A binding site on the side of a set of helices poses a mixed chemical problem: greasy side chains lie among amides and charged groups, and a partner must cover the former without stranding the latter. Our target is a tetratricopeptide repeat protein from Bacillus halotolerans, possibly a single domain of it, and our binder is a nanobody. All structures and binding effects here are computed, and none has been tested by experiment.

Target sequence: MKKGLQDAFKIGKKYLIATFHMNLGIVYRSVGQYDLSIQNLMKALQVFQEEKHIFKSKTLFNLFHVLAQKGEMNKALLYFEQGSAIVLRNNDYEYQAKFKLLKGLYFPMKMFL

Starting nanobody: QVQLQESGGGLVQAGGSLKLSCTASGLISNINTMGWFRQIARKKREFVASIITFDGSTNYLDSVKGRFIISRDDAKNTLYLQMNSLKPEDTAVYYCAADKLILLTTKPEVYDYWGQGTQVTVSS

This is the structural model for those sequences.
Amino acid sequence: MKKGLQDAFKIGKKYLIATFHMNLGIVYRSVGQYDLSIQNLMKALQVFQEEKHIFKSKTLFNLFHVLAQKGEMNKALLYFEQGSAIVLRNNDYEYQAKFKLLKGLYFPMKMFL
Amino acid sequence: QVQLQESGGGLVQAGGSLKLSCTASGLISNINTMGWFRQIARKKREFVASIITFDGSTNYLDSVKGRFIISRDDAKNTLYLQMNSLKPEDTAVYYCAADKLILLTTKPEVYDYWGQGTQVTVSS
Repeated sequence: MKKGLQDAFKIGKKYLIATFHMNLGIVYRSVGQYDLSIQNLMKALQVFQEEKHIFKSKTLFNLFHVLAQKGEMNKALLYFEQGSAIVLRNNDYEYQAKFKLLKGLYFPMKMFL
Repeated sequence: QVQLQESGGGLVQAGGSLKLSCTASGLISNINTMGWFRQIARKKREFVASIITFDGSTNYLDSVKGRFIISRDDAKNTLYLQMNSLKPEDTAVYYCAADKLILLTTKPEVYDYWGQGTQVTVSS
């Protein structure tokens, strides 16, 4: 009981800190501080490793966004592919739409006919 | 911002072992992925192994699984590749690579930081 409660407490603090890092990463992107955004989003991603956790896909989306804004398109696509697959498996229709819209903005398709 | 220096390459007989080292310096606190690649003459760089720094998880090229072991010493900021049961086909220039992102890909073009390479030659 006491050990189990202490473990739950540590896990809760870890997730709260990661959520702070995720939110700080979003803010840094909005003010053009792309390297600081990525650093904070990576700290969040280190914790949000479970696919079922809603903040994993949100963290991956924001990584895709900031990397695309920074012009690191190969890296952006890695997080797009990872994140879009997760939101499809999880039936996260809001983030499915968000991934698709942002992909179209930064990676317009060219037709080969 | 990040400098990587490999060492430990050389000439070894088939069946032998080598241990490669890669010392990282500079702004290394934000490195999340480190790995080893190799280049056999006139071919593209081939993924060998990688390690994710925060959890120690590893990935290996299938042909080196069970023979090569990637590891890190955090205190020394040094990446290792223990290469056992070496074959002539392992002859290559071995490169240390690193990135600030958590990378689950084997594609070399995604890694930002590279060492100069160390030659490993395995004779029959």

Numbering runs sequentially along each chain rather than by an antibody scheme. Each round mutates the baseline, the best nanobody so far.

## Round 1: Positions 102 and 112

Relative to the baseline, Ile102Tyr with Asp112Glu makes the nanobody a far poorer predicted binder. In the binder's CDR3 loop, Ile102 packs against target Met42 and Leu45 and hydrogen-bonds through its backbone to Tyr79, while Asp112 forms a salt bridge with target Lys75. Both replacements are larger and may not fit, but the variant has no reliable modeled pose to inspect.

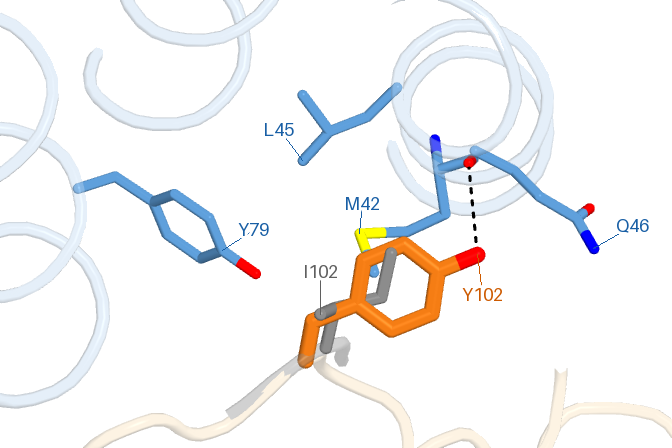
Ile102Tyr near target Met42, Leu45 and Tyr79, with the old side chain gray, the new one orange and target residues blue. Throughout, dashed lines are the polar contacts of just the one model drawn; the text follows the consensus of the predictions, so the two can differ.

## Round 2: Positions 54, 103 and 112

Where Phe54Tyr, Leu103Arg and Asp112Glu are made, predicted affinity falls steeply. The baseline's Phe54, in CDR2, rests on target Gln46 and Gln49, and its Leu103 grazes target Leu78. No dependable complex emerges. Asp112Glu recurs, which makes it a suspect without isolating it.

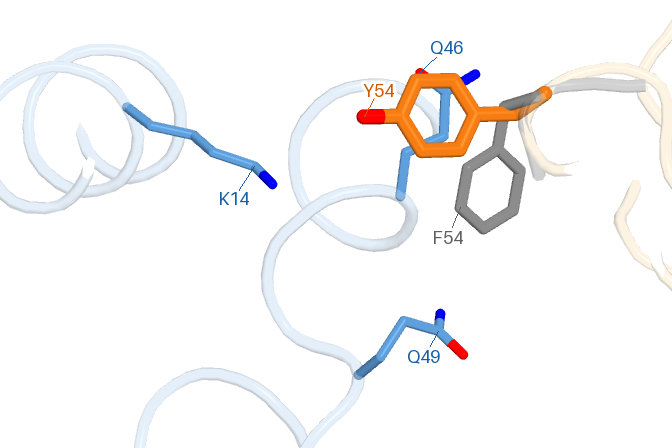
Phe54Tyr, overlaid on the earlier pose, near target Gln46 and Gln49.

## Round 3: Positions 54, 101 and 110

The combination Phe54Met, Leu101Ile and Val110Ile is strongly affinity-reducing in the model. Binder Leu101 normally nestles among target Met42, Leu67, Lys75 and Tyr79, and binder Val110 lies against target Lys75 and Leu78. All the replacements are hydrophobic, yet docking becomes uncertain, suggesting that shape matters too.

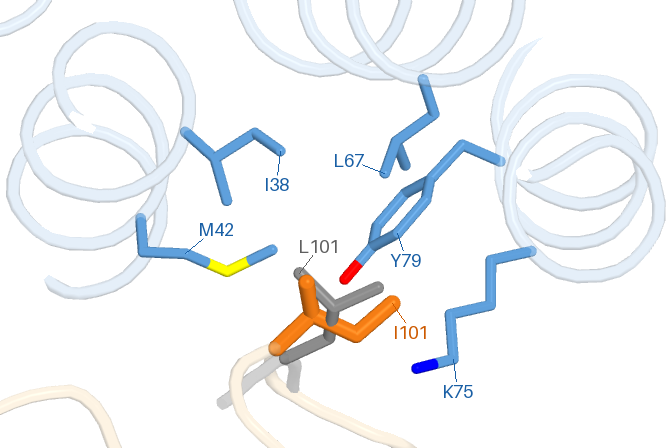
Leu101Ile among target Met42, Leu67, Lys75 and Tyr79.

## Round 4: Positions 100, 101 and 110

The Lys100Arg, Leu101Arg, Val110Met variant is predicted to bind far worse. Binder Lys100 only brushes target Met42, whereas arginine at 101 would bring positive charge into a greasy patch beside target Lys75. That is a plausible cause, though no trustworthy pose confirms it.

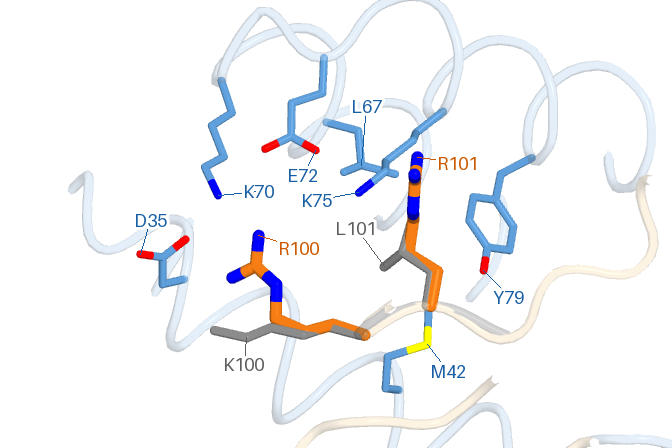
Leu101Arg and Lys100Arg, overlaid on the earlier pose, near target Met42, Leu67 and Lys75.

## Round 5: Positions 110 and 112

For Val110Ile with Asp112Ser, predicted binding is up. The longer isoleucine keeps target Lys75 and Leu78 and also reaches Asn74. Serine trades the salt bridge to target Lys75 for a hydrogen bond, removing a negative charge that sat close to target Glu72. Extra packing, less repulsion or both may explain the gain. Both mutations enter the baseline.

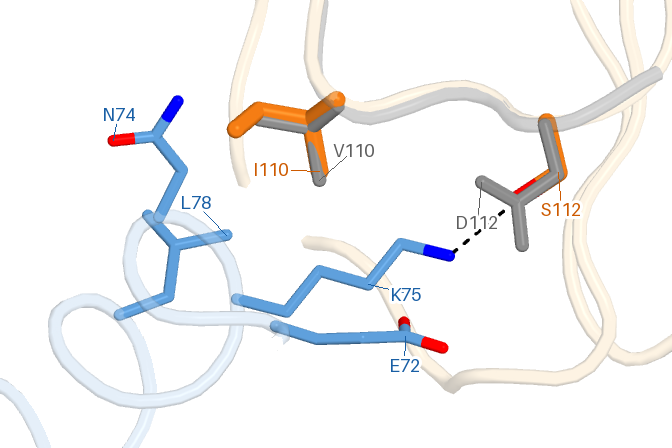
Val110Ile and Asp112Ser near target Glu72, Asn74, Lys75 and Leu78.

## Round 6: Positions 54 and 101

Phe54Leu with Leu101Thr yields a much poorer predicted binder than the new baseline. The binder loses the flat ring over target Gln46 and Gln49 and offers a short polar side chain to target Met42 and Leu67. Either could weaken packing, and the model cannot place the variant reliably.

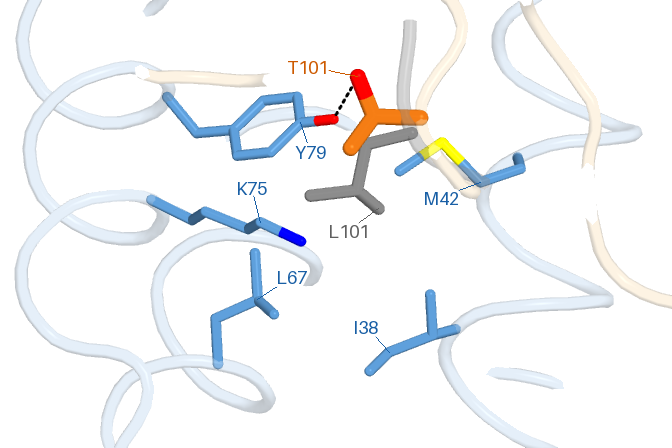
Leu101Thr among target Met42, Leu67, Lys75 and Tyr79.

## Round 7: Positions 101, 102 and 110

With Leu101Val, Ile102Ala and Ile110Glu, computed affinity drops sharply. No convincing pose forms. Shortening both binder side chains over target Met42 probably leaves gaps, while glutamate puts a charge where isoleucine covered target Leu78.

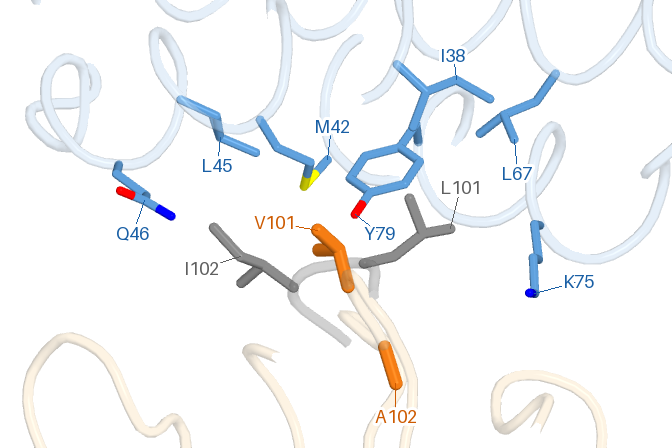
Leu101Val and Ile102Ala, overlaid on the earlier pose, near target Met42, Leu45 and Leu67.

## Round 8: Positions 32, 54 and 102

Together, Asn32Leu, Phe54Asn and Ile102Met are predicted to reduce affinity. In CDR1, Leu32 replaces a hydrogen bond to target Gln46 with packing on Met42 and Gln46. Binder Asn54 hydrogen-bonds to target Gln46 but gives up Gln49, and binder Met102 shifts from target Leu45 to Gln46. Binder Ile110 also leaves target Leu78. The new contacts apparently fail to repay the losses.

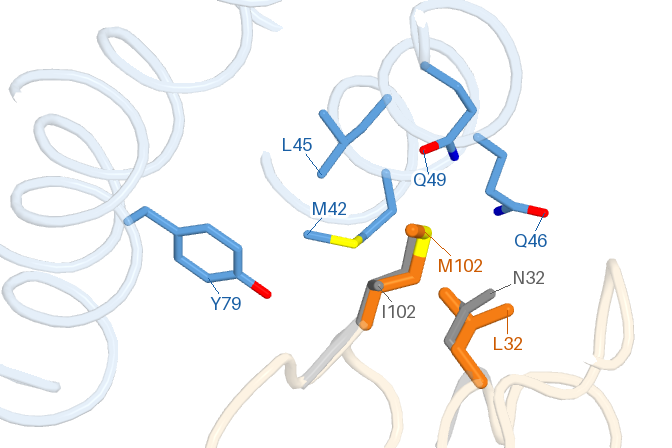
Ile102Met and Asn32Leu near target Met42, Leu45 and Gln46.

## Round 9: Positions 52, 104 and 111

The Ile52Leu, Leu104Ser, Tyr111Phe variant is expected to bind better. Binder Leu104 only skims target Gln82, and none of the new side chains touches the target steadily, so contacts do not explain the gain. An effect on loop shape is possible. All three are carried forward.

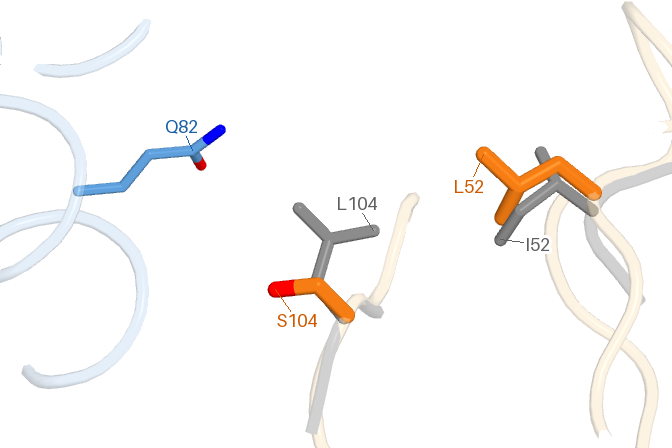
Leu104Ser and Ile52Leu, shown with target Gln82.

## Round 10: Positions 30, 101 and 103

For Asn30Ser, Leu101Phe and Leu103Ile, predicted binding is down. Binder Phe101 keeps leucine's partners and adds target Ile38, and binder Ile110 gains a backbone hydrogen bond to target Lys75. However, position 30 loses target Gln39, and position 103 remains marginal. Additional contacts need not mean a better fit.

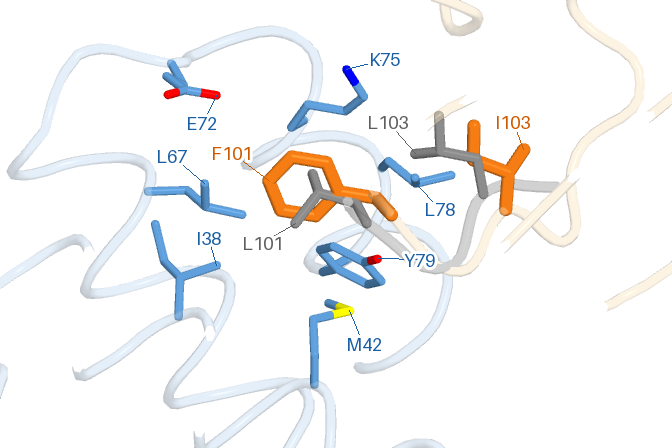
Leu101Phe and Leu103Ile near target Ile38, Met42, Leu78 and Tyr79.

## Round 11: Positions 101, 102 and 110

Leu101Ala, Ile102Leu and Ile110Asp make the nanobody a far weaker binder in the model. Alanine is probably too short to reach target Leu67, and aspartate offers little nonpolar surface to target Leu78. With no settled pose, these remain inferences.

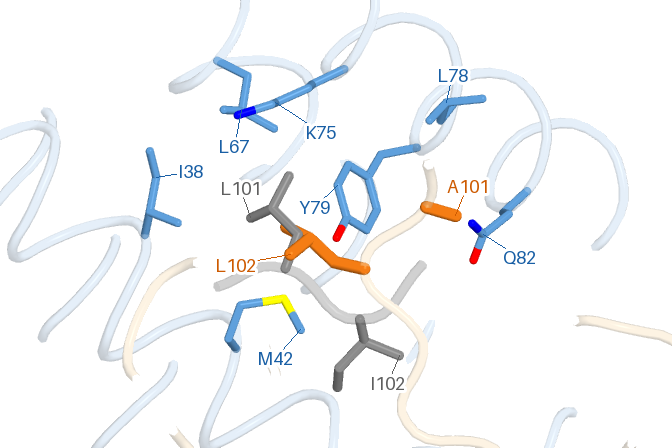
Ile102Leu and Leu101Ala near target Met42, Leu67 and Tyr79.

## Round 12: Positions 28, 30 and 33

Where Ile28Thr, Asn30Asp and Thr33Glu are made, predicted affinity climbs. None of these new CDR1 residues holds a steady contact, and position 30 lets go of target Gln39. The gains appear in CDR3: binder Leu103 packs on target Leu78 and makes a backbone hydrogen bond to Gln82, while binder Lys107 forms a salt bridge with target Glu81. The effect seems indirect, and all three mutations join the baseline.

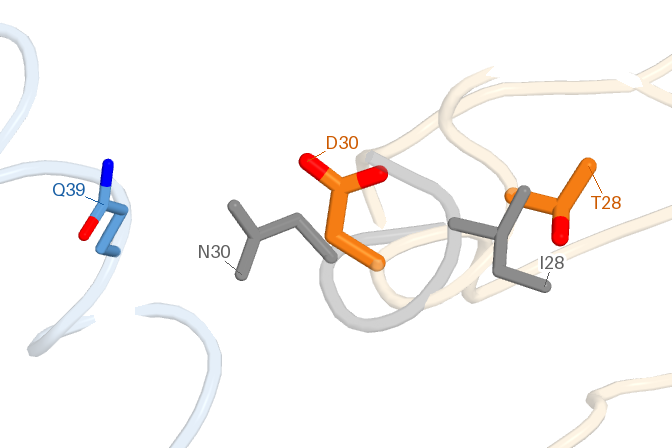
Asn30Asp and Ile28Thr, shown with target Gln39.

## Round 13: Positions 101 and 102

Leu101Val with Ile102Leu is a strongly affinity-reducing change in the prediction. Binder Val101 touches target Met42 and Tyr79 but loses Leu67 and Lys75, and binder Leu102 loses target Gln46. The salt bridge to target Glu81 also breaks. New contacts from binder Asp30 to target Gln39 and binder Leu103 to target Lys75 evidently cannot compensate.

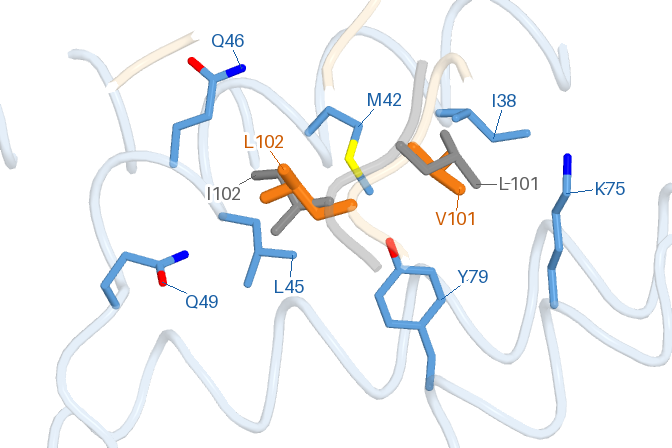
Ile102Leu and Leu101Val near target Met42, Leu45, Gln46 and Tyr79.

## Round 14: Positions 54 and 104

The Phe54Trp, Ser104Arg variant is predicted to bind worse. Tryptophan packs on target Gln46 but no longer on Gln49, which instead hydrogen-bonds to binder Arg104. The larger ring may suit this glutamine pair less well, although arginine could share the cost.

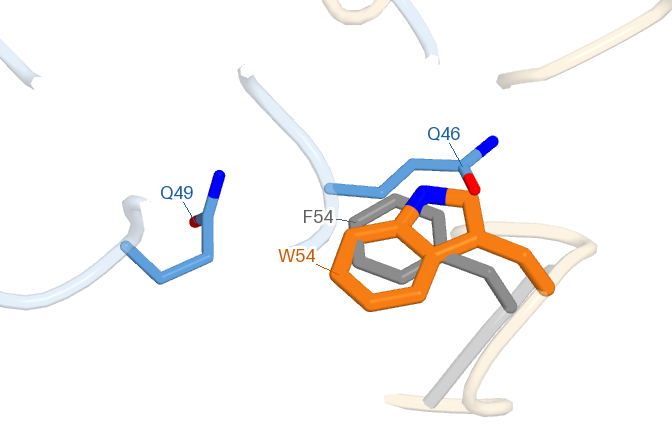
Phe54Trp beside target Gln46 and Gln49.

## Round 15: Positions 103, 107 and 110

For Leu103Phe, Lys107Arg and Ile110Leu, computed binding is far down. Arginine preserves the salt bridge to target Glu81. Binder Phe103 gains target Lys75 but loses the backbone hydrogen bond to Gln82, and binder Leu110 reaches target Leu78 as binder Thr105 leaves it. Crowding around that leucine may displace the loop.

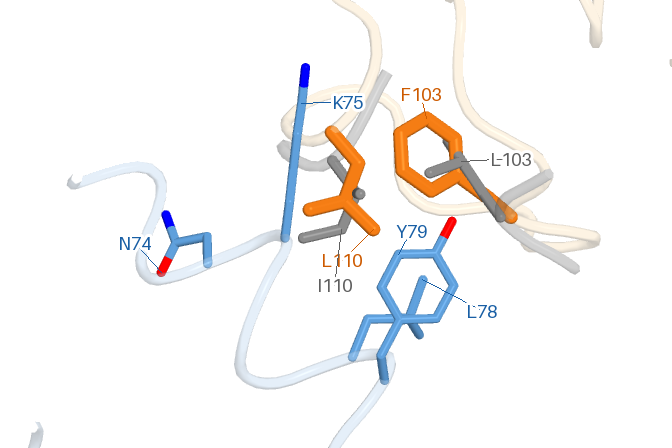
Leu103Phe and Ile110Leu near target Asn74, Lys75 and Leu78.

## Round 16: Positions 54 and 104

Phe54Tyr with Ser104Gly gives a poorer predicted binder. Tyrosine keeps its packing on target Gln46 and Gln49 and adds a hydrogen bond to the latter, but binder Lys107 loses its salt bridge to target Glu81. Glycine may loosen CDR3, though the pairing prevents a firm attribution.

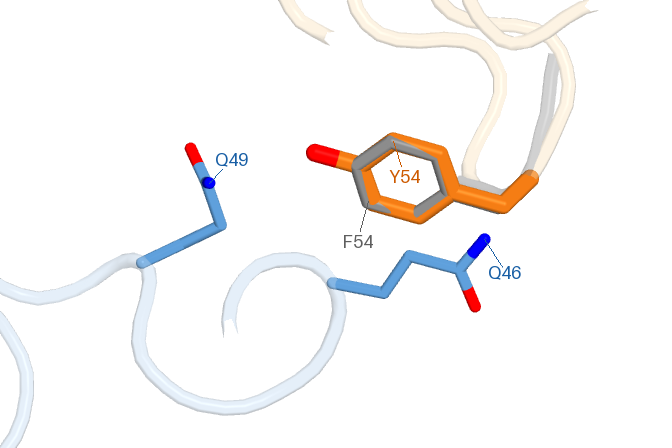
Phe54Tyr beside target Gln46 and Gln49.

## Round 17: Positions 32, 54 and 99

With Asn32Gly, Phe54Leu and Asp99Asn, modeled affinity plunges. The mutations remove the amide that hydrogen-bonds to target Gln46, the ring beside it, and the charge that pairs with target Lys75. Losing these anchors together may be why no reliable pose remains.

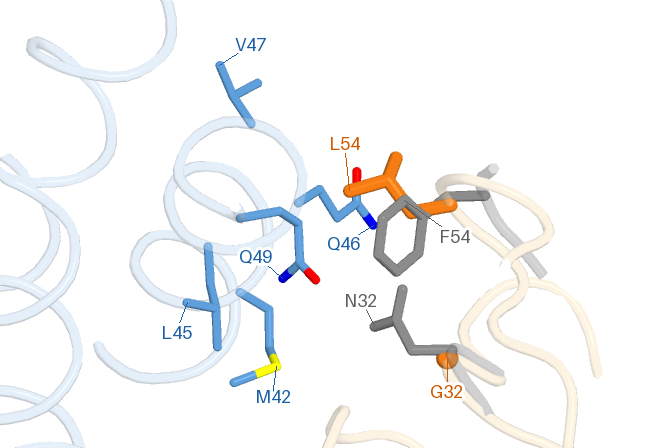
Phe54Leu and Asn32Gly, overlaid on the earlier pose, near target Gln46 and Gln49.

## Round 18: Positions 100, 101 and 102

The set Lys100Tyr, Leu101Ala and Ile102Pro is predicted to reduce affinity greatly. Alanine strips away most of the side chain facing target Met42 and Leu67, while proline constrains a backbone that hydrogen-bonds to target Tyr79. Either might account for the uncertain docking.

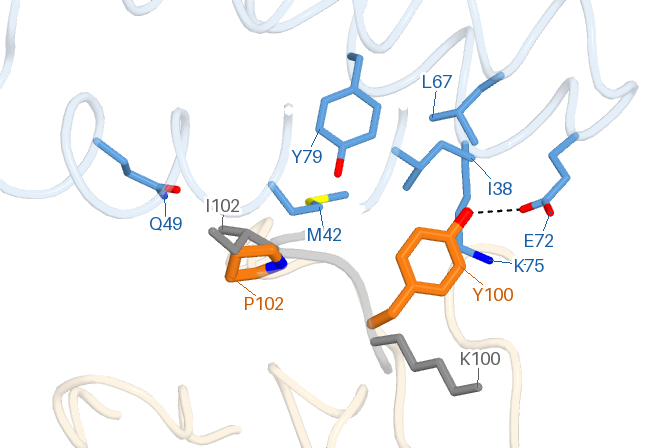
Ile102Pro and Lys100Tyr near target Met42, Leu67 and Tyr79.

## What the predictions favor

The best design is the one from round 12, with a confidently modeled interface and far better predicted binding than the start. It carries Ile28Thr, Asn30Asp, Thr33Glu, Ile52Leu, Leu104Ser, Val110Ile, Tyr111Phe and Asp112Ser.

Final nanobody: QVQLQESGGGLVQAGGSLKLSCTASGLTSDINEMGWFRQIARKKREFVASILTFDGSTNYLDSVKGRFIISRDDAKNTLYLQMNSLKPEDTAVYYCAADKLILSTTKPEIFSYWGQGTQVTVSS

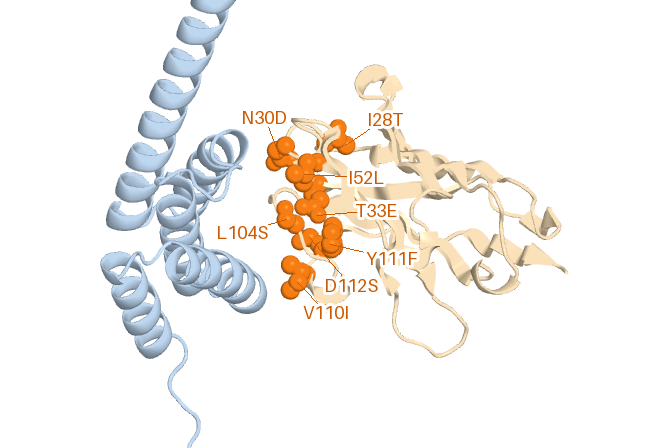
The final complex, with the target pale blue, the binder pale orange and side chains that differ from the start as orange spheres.

The predictions favor an aliphatic core in CDR3: binder Leu101 and Ile102 over target Met42, Leu45 and Leu67, Leu103 and Thr105 on target Leu78, and Ile110 against target Asn74 and Lys75. Backbone hydrogen bonds to target Tyr79 and Gln82 support this packing.

Around that core, they favor binder Asp99 and a small neutral Ser112 at target Lys75, binder Lys107 opposite target Glu81, and binder Asn32 and Phe54 at target Gln46, with the ring also covering Gln49.

They disfavor reshaping binder positions 54, 101 and 102, placing charge at 101 or 110, and probably keeping an acid at 112 near target Glu72. Because mutations always come in groups, these are patterns rather than isolated effects. Positions outside the interface also deserve attention, since changing them can improve predicted binding while the core side chains stay intact.